# Side-chain swaps on a minibinder for an Hsp90 activator homologue domain

A tryptophan sits on a strand of the target, with a helix and an acidic, glycine-rich loop nearby. Its broad indole ring is the landmark of this site on the Activator of Hsp90 ATPase homologue 1/2-like C-terminal domain-containing protein. Facing it is a helical minibinder of 81 residues. Every structure and binding effect here is computed, not measured.

Target sequence: MTEPLVVRREVQIAAPPATVFAFLTDPEKIMSWMGAEAATEPRPGGLYLIKSVGRRNTARGEFREVIPVHRLAYSFGWEGGEEVPPGSSLIEIDLVDHDGGTLLRMTHSGLPNEGQCAAHARGWTHYLGRLAIAAAGGNPGPDQGAATADT

Starting binder: QELTEEEQLRREEEAVVAGAREKLRRRLAAEGRFSEARLERYVAAFRRELAKMNPGQVFFFYIGILNGDVTLEEFRAFLRQ

The two are predicted to dock like this:
């Protein structure tokens, strides 16, 4: 049976949905768990942009849906990328009150093959774990994305 | 529901390796340097480096390779020891 080309992740976060939403939309808060630079305009048509540590990779997209506190949808891709260029995939995030905190549900769809799905799945597992720490008031430590072994 | 967490991670790793193999194959062919033996050496080196990476390093390194942001020369330089 062929698996769909979709990454789905859920994470329970010990923080209210409004706090988690801020960590997904405020550039300074985003940088606490992902990337070296972030720029966001969280409204339909607004920019979504993350530059990786070392600035070798730039993820870029456009918000398609923003329901404050509850939901985000934005297109997603990599500048200069051949397989997943900007506009080629979609990230959807729902935030639900759950167990005294937030259940975050993420779907990343439109990925072109199993290798891209697997790579993004591993990345999102890592970074959503960091988000959970940061949004709960913890410190996930510096982002070591593409850092070399001497770090 | 047969996959344990370990089995899921192994499947994901093999999918990443398979994607990298296809990208390397096309790149080697485009440069006129393709052979199965050369491809297998590059894939083996890729697996060895993958085993050293944390998940964040895997994410950005793989995106660079899989998306074509990393040239074959840059990949070879990365693999030199």
């Amino acid at each position: 049976m062929t698996e769909p080309l979709v990454v789905r992740r859920e994470v329970q976060i010990a923080a209210p949905p409004a706090t988690v939403f801020a960590f997904l939309t405020d550039p300074e808060k985003i940088m606490s768990w992902m990337g070296a630079e972030a720029a966001t305009e969280p409204r339909p048509g607004g920019l979504y942009l993350i530059k990786s540590v070392g600035r070798r990779n730039t993820a870029r997209g456009e918000f398609r849906e923003v329901i404050p506190v509850h939901r985000l949808a934005y297109s997603f891709g990599w500048e200069g990328g051949e397989e997943v260029p900007p506009g080629s995939s979609l990230i959807e995030i729902d935030l639900v009150d759950h167990d005294g905190g937030t259940l975050l549900r993420m779907t990343h769809s439109g990925l072109p093959n199993e290798g891209q799905c697997a790579a993004h799945a591993r990345g999102w597992t890592h970074y959503l774990g960091r988000l959970a720490i940061a949004a709960a008031g913890g410190n996930p430590g510096p982002d070591q994305g593409a850092a070399t072994a001497d770090t | 529901q047969e996959l344990t967490e370990e089995e899921q991670l192994r499947r994901e790793e093999e999918a990443v390796v398979a994607g990298a193999r296809e990208k390397l194959r096309r790149r080697l062919a485009a440069e006129g340097r393709f052979s199965e033996a050369r491809l297998e050496r590059y894939v083996a080196a890729f697996r060895r480096e993958l085993a050293k990476m944390n998940p964040g390093q895997v994410f950005f390194f793989y995106i660079g390779i899989l998306n074509g942001d990393v040239t074959l020369e840059e990949f070879r330089a990365f693999l030199r020891q």

That tryptophan is W78. At the start, F59, F60 and I63 on the binder's helix 3 rest against it, while helix 1 meets the target's helix around A118. Each variant is compared with the parent, meaning the best design so far. Mutations always refer to the binder.

## 1. E12→F + R26→H + L66→H

This variant shows a predicted loss in affinity. In the parent, E12 and R26 on helix 1 form salt bridges with target R9 and E83, and L66 on helix 3 leans on target Q116. The variant cannot be placed reliably on the target. Losing the charge pairs is a plausible cause, but the mutations' effects cannot be separated.

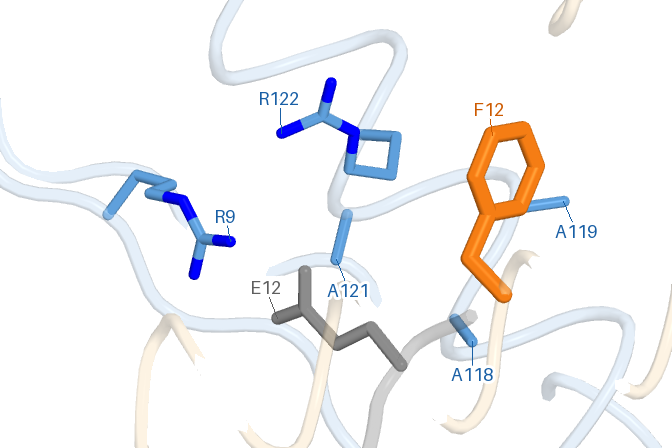
E12→F near target R9, A118 and R122, with the old side chain gray, the new one orange and target residues blue. In every panel, a dashed line is a polar contact in that particular model; the text follows the consensus of the predictions, so the two can differ.

## 2. A15→E

Relative to the parent, A15→E is predicted to disfavor complex formation. A15, on helix 1, sits against target E114. The model offers no dependable arrangement for the variant, but a longer, negative side chain beside another glutamate could bring both crowding and repulsion.

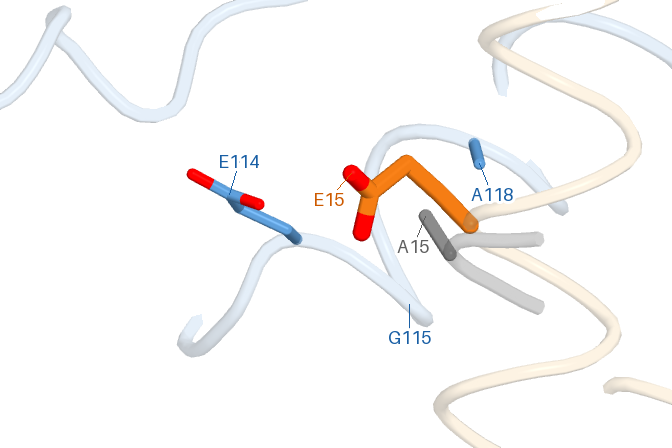
A15→E beside target E114, G115 and A118.

## 3. V16→F + N67→H

This variant's modelled binding underperforms the parent's. V16 on helix 1 fits against target A118 and A119. N67 on helix 3 touches target G81 and hydrogen bonds to Q116 and the backbone of E82 and V84. Either new ring might be too bulky for its spot, though the variant's geometry is too uncertain to tell.

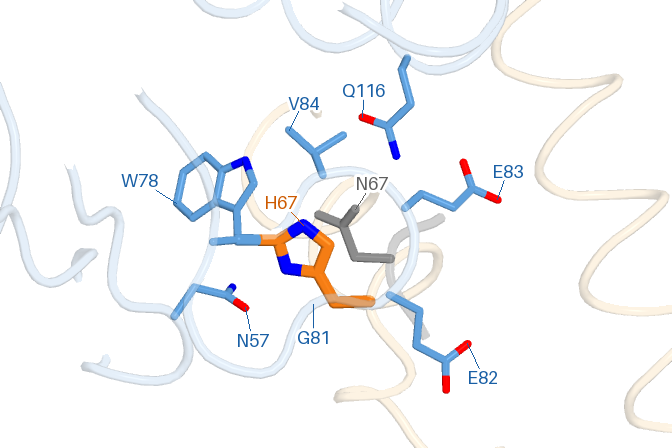
N67→H with target W78, Q116 and the loop from G81 to V84.

## 4. E12→L

For E12→L, predicted affinity falls. Leucine could in principle keep the contact with target A118, but it cannot form a salt bridge with R9. No clear binding mode emerges. Both hydrophobic replacements of E12 belong to poorer variants, which suggests that its charge matters.

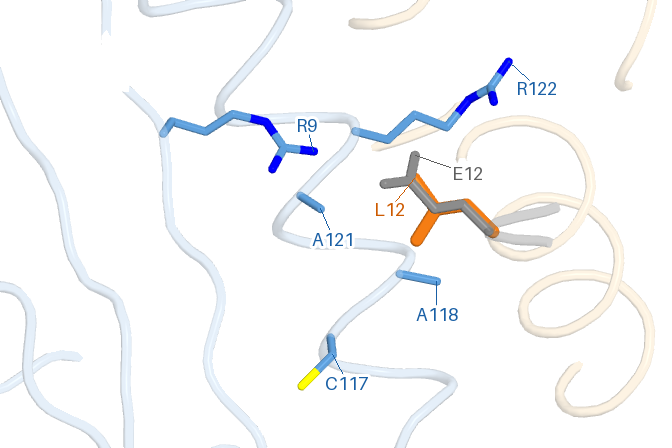
E12→L among target R9, A118, A121 and R122.

## 5. V58→Q

The thing to know about V58→Q is that it greatly strengthens the predicted interaction. Valine, on helix 3, only grazes target R122, whereas the longer glutamine hydrogen bonds to it. An amide oxygen is a natural acceptor for arginine, which likely explains much of the gain. Elsewhere, binder N54 picks up a hydrogen bond to target Q144, and binder N67 loses one to the backbone of target V84. This variant becomes the parent.

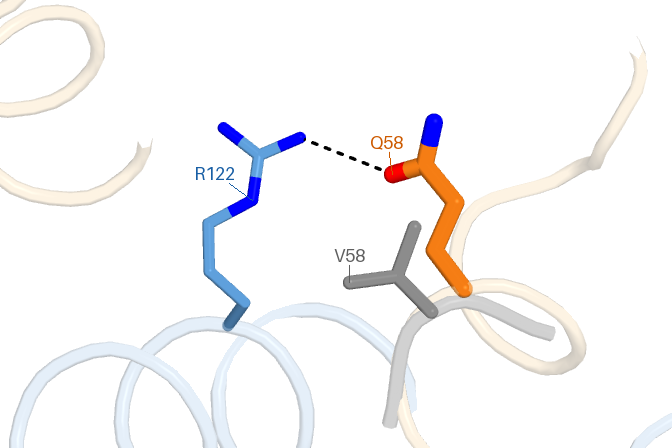
V58→Q next to target R122.

## 6. L66→F + N67→D

With L66→F + N67→D included, the binder is expected to track the parent closely. L66 rests on target Q116, but F66 finds no lasting partner. D67 gives up asparagine's hydrogen bond to Q116 and bonds to the backbone of target E82, E83 and V84. A better grip on that loop may offset the lost Q116 contacts. Neither mutation is kept.

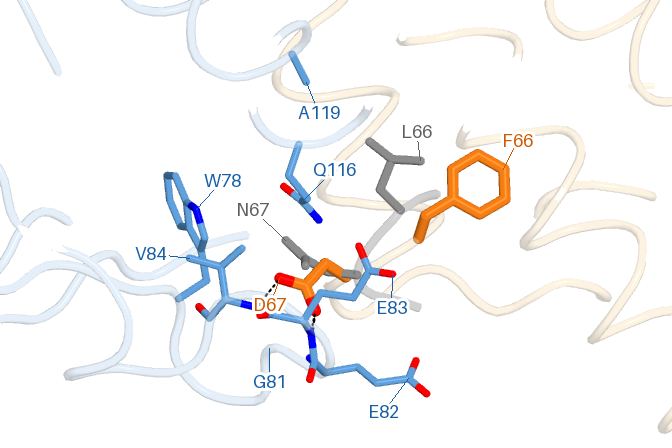
L66→F + N67→D with target Q116 and the loop from G81 to V84.

## 7. Q58→M

Q58→M brings a computed loss in affinity. Methionine still lies against target R122, but glutamine's hydrogen bond is gone. Among other shifts, binder E13 gains a salt bridge to R122, and binder N67 loses its bond to target Q116. Since both valine and methionine trail glutamine, position 58 appears to need a polar tip as well as reach. Q58 stays.

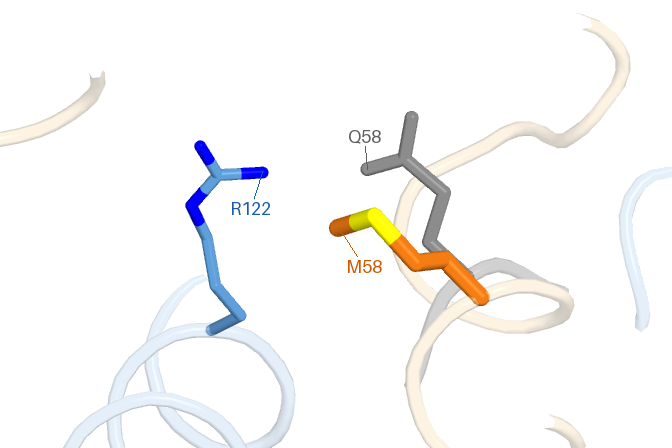
Q58→M next to target R122.

## 8. I63→Q + V70→Y

In the model, I63→Q + V70→Y seems to disfavor complex formation. Q63 keeps isoleucine's contact with target W78 and adds a hydrogen bond to Q116. In the binder loop after helix 3, Y70 settles against target R56, which valine hardly reaches. These added contacts do not explain the decline. Burying a polar amide beside W78 may carry a cost, but neither mutation is tested alone.

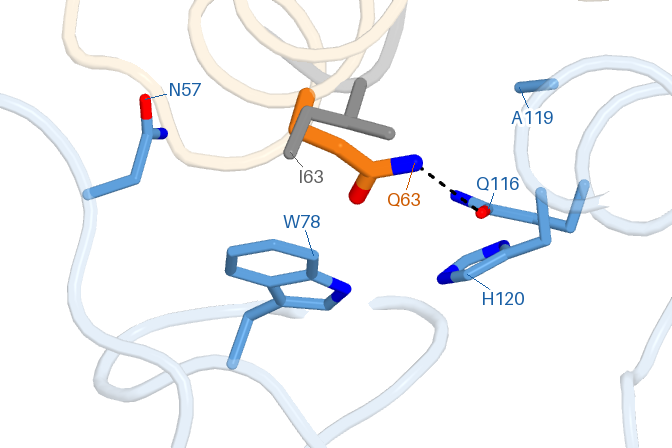
I63→Q among target W78, Q116 and H120.

## 9. V16→K

The V16→K variant's predicted binding falls far short of the parent's. Valine meets the methyl groups of target A118 and A119, a small nonpolar patch with little to offer a charge. The lysine variant has no trustworthy placement. Together with the earlier variant containing phenylalanine here, it suggests that position 16 suits a compact hydrophobic residue.

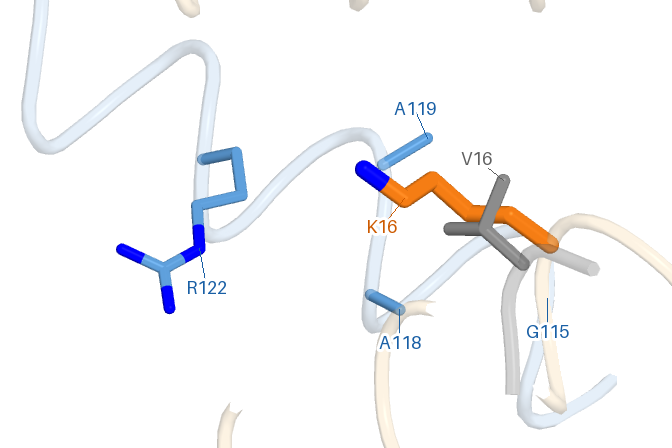
V16→K facing target G115, A118, A119 and R122.

## 10. Q57→E

For Q57→E, predicted affinity rises. In the parent, this helix 3 glutamine lies against target Q144, and glutamate extends the contact to G145. Binder I63 also gains contact with target H120, while binder F60 loses target A146. The two side chains are nearly the same shape, so charge may help seat the helix, but these small shifts give no firm explanation. E57 is carried forward.

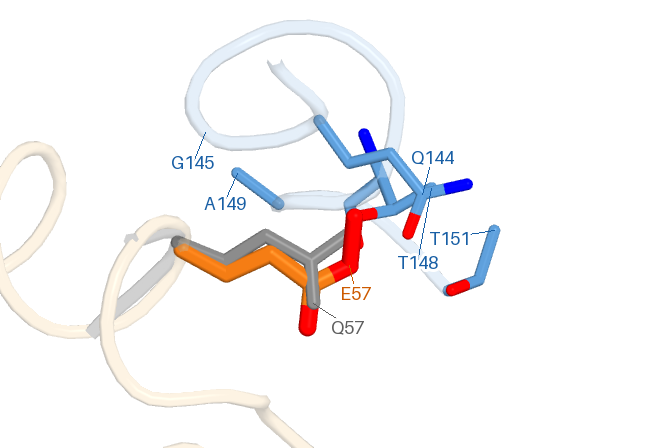
Q57→E beside target Q144, G145 and T148.

## 11. N67→E + D69→K

What matters about N67→E + D69→K is that it strengthens the modelled interaction. E67 keeps asparagine's hydrogen bond to target Q116, bonds to the backbone of E82, E83 and V84, and adds packing against W78, E83 and V84. An acid may look odd beside an acidic loop, but backbone NH groups can cradle a carboxylate. Unlike the shorter aspartate tried earlier, glutamate reaches both the loop and Q116.

In the binder's own loop, D69 only brushes target R56 and N57, whereas K69 bonds to the backbone of target E79 and touches G80. The contact between binder I63 and target H120 drops away. Either mutation could drive the gain, and both enter the parent.

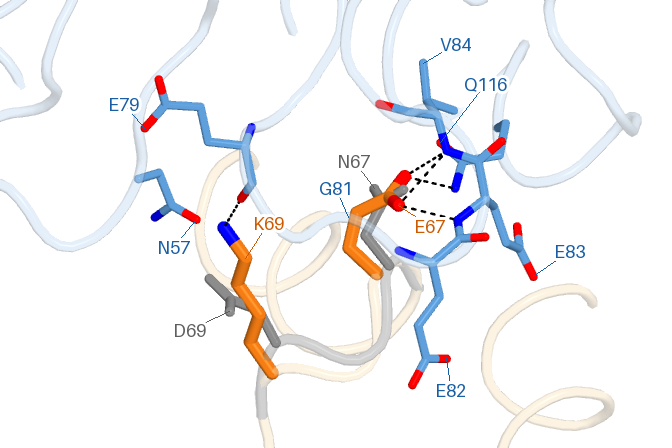
N67→E + D69→K with target N57, E79, Q116 and the loop from G81 to V84.

## 12. P55→Q + G56→H + I63→F

With these helix 3 mutations included, the binder is predicted to underperform the parent by a wide margin. P55 rests on target H126, G56 skims H126, Y127 and Q144, and I63 meets W78. Every replacement is larger, so crowding may keep the helix from seating. With no reliable complex to inspect, none can be singled out.

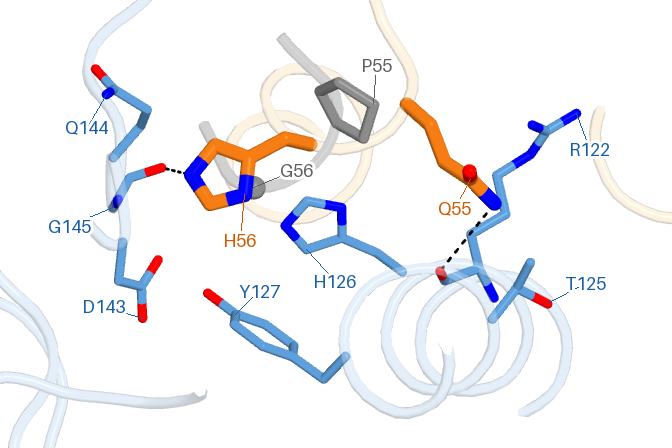
P55→Q + G56→H near target H126, Y127 and Q144.

## 13. L66→N

L66→N gives a predicted loss in affinity. Leucine's packing against target Q116 gives way to glancing contacts with E82, E83 and Q116. Binder Y62 also loses its packing and hydrogen bond with target R122. Asparagine is probably too short and polar to stand in for leucine, so L66 remains.

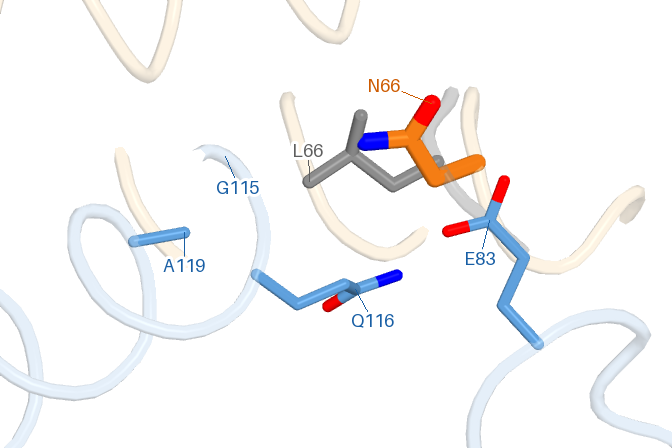
L66→N near target E83, G115, Q116 and A119.

## 14. E13→D + F59→Y

Relative to the parent, E13→D + F59→Y is computed to disfavor complex formation. On helix 1, D13 preserves the salt bridge to target R122. Y59 keeps phenylalanine's contacts with target W78, A119, H120 and G123, and adds Y127. Binder K69 gains a hydrogen bond to target N57, while the backbone of binder L9 loses one to R122.

The contacts reveal no clear cause. The shorter acid might tug on helix 1, or the tyrosine hydroxyl might be costly to bury.

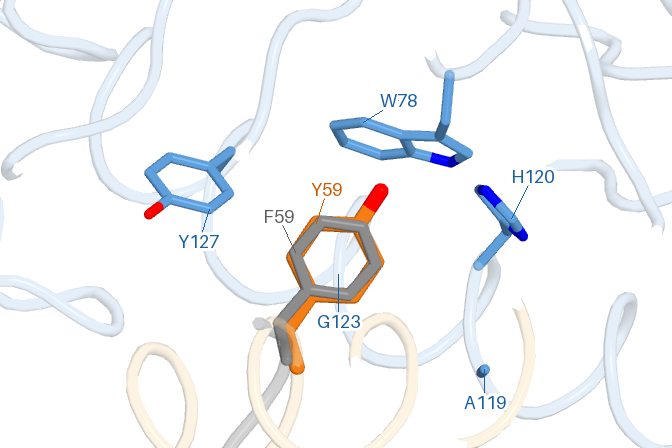
F59→Y among target W78, A119, H120, G123 and Y127.

## 15. L9→I + E13→D + E57→L

This variant's modelled binding badly underperforms the parent's. In the parent, the L9 backbone and the E13 side chain both engage target R122, while E57 touches target Q144 and hydrogen bonds to T148. Leucine cannot make that last bond, and the helix 1 mutations may disturb the hold on R122. Both ideas are tentative, because the variant finds no convincing position on the target.

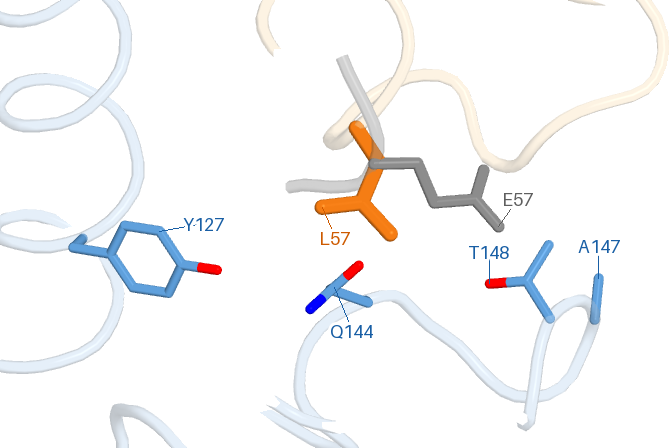
E57→L, with the variant overlaid on the parent's pose, near target Y127, Q144, A147 and T148.

## 16. F60→D + Y62→E + K69→N

For F60→D + Y62→E + K69→N, predicted affinity rises. F60 lies against target W78 and Y127, but also against polar S52, N57 and Q144. D60 trades that packing for hydrogen bonds to target S52, N57 and the backbone of R55. E62 replaces tyrosine's packing on target A119 and R122, and its hydrogen bond to R122, with a salt bridge to that arginine.

N69 leaves target E79 and G80 to hydrogen bond with N57, and binder L9 loses its backbone bond to target R122. Matching polar partners plausibly outweighs the lost aromatic packing, though the credit belongs to the set. All three mutations are kept.

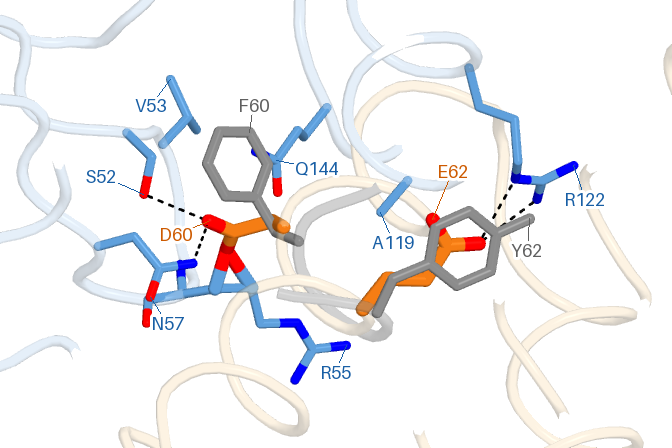
F60→D + Y62→E with target S52, R55, N57 and R122.

## What this target wants

Variant 16 is the best design overall, with far better predicted binding than the start and a confidently modelled interface. Its net mutations are Q57→E + V58→Q + F60→D + Y62→E + N67→E + D69→N.

Final binder: QELTEEEQLRREEEAVVAGAREKLRRRLAAEGRFSEARLERYVAAFRRELAKMNPGEQFDFEIGILEGNVTLEEFRAFLRQ

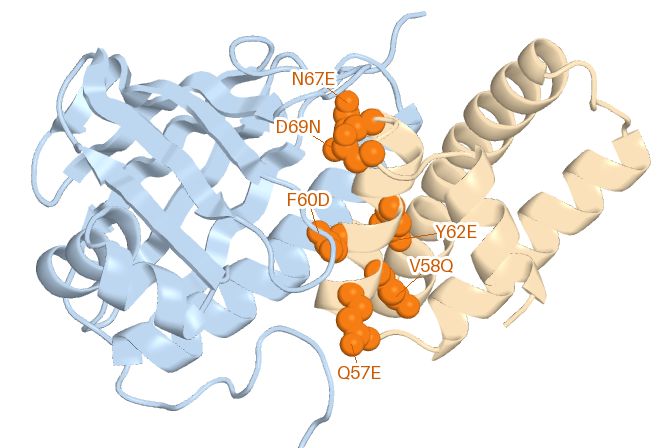
The final complex, with the target pale blue, the binder pale orange and side chains that differ from the start shown as orange spheres.

The predictions favor a compact nonpolar center. Binder F59 and I63 cover target W78, V16 fits against target A118 and A119, and P55 and L66 rest on target H126 and Q116, respectively.

Around that center, they favor polar side chains with specific partners. The clearest case is glutamine at binder position 58, hydrogen bonding to target R122. Glutamate at 57, beside target Q144 and G145, also helps on its own. Other choices are supported only in combination: E62 for target R122, E67 for the backbone of target E82 to V84, and short polar residues at 60 and 69 around target N57. Salt bridges complete the rim, from binder E12 to target R9, K23 to target E82 and E83, and E74 to target R56.

On the binder, the predictions argue against leucine at 12, glutamate at 15, lysine at 16, a nonpolar residue at 58 and asparagine at 66. Less directly, they warn against extra bulk at 16, 55, 56 and 63, and against added polarity at 59 and 63, even when it brings new contacts.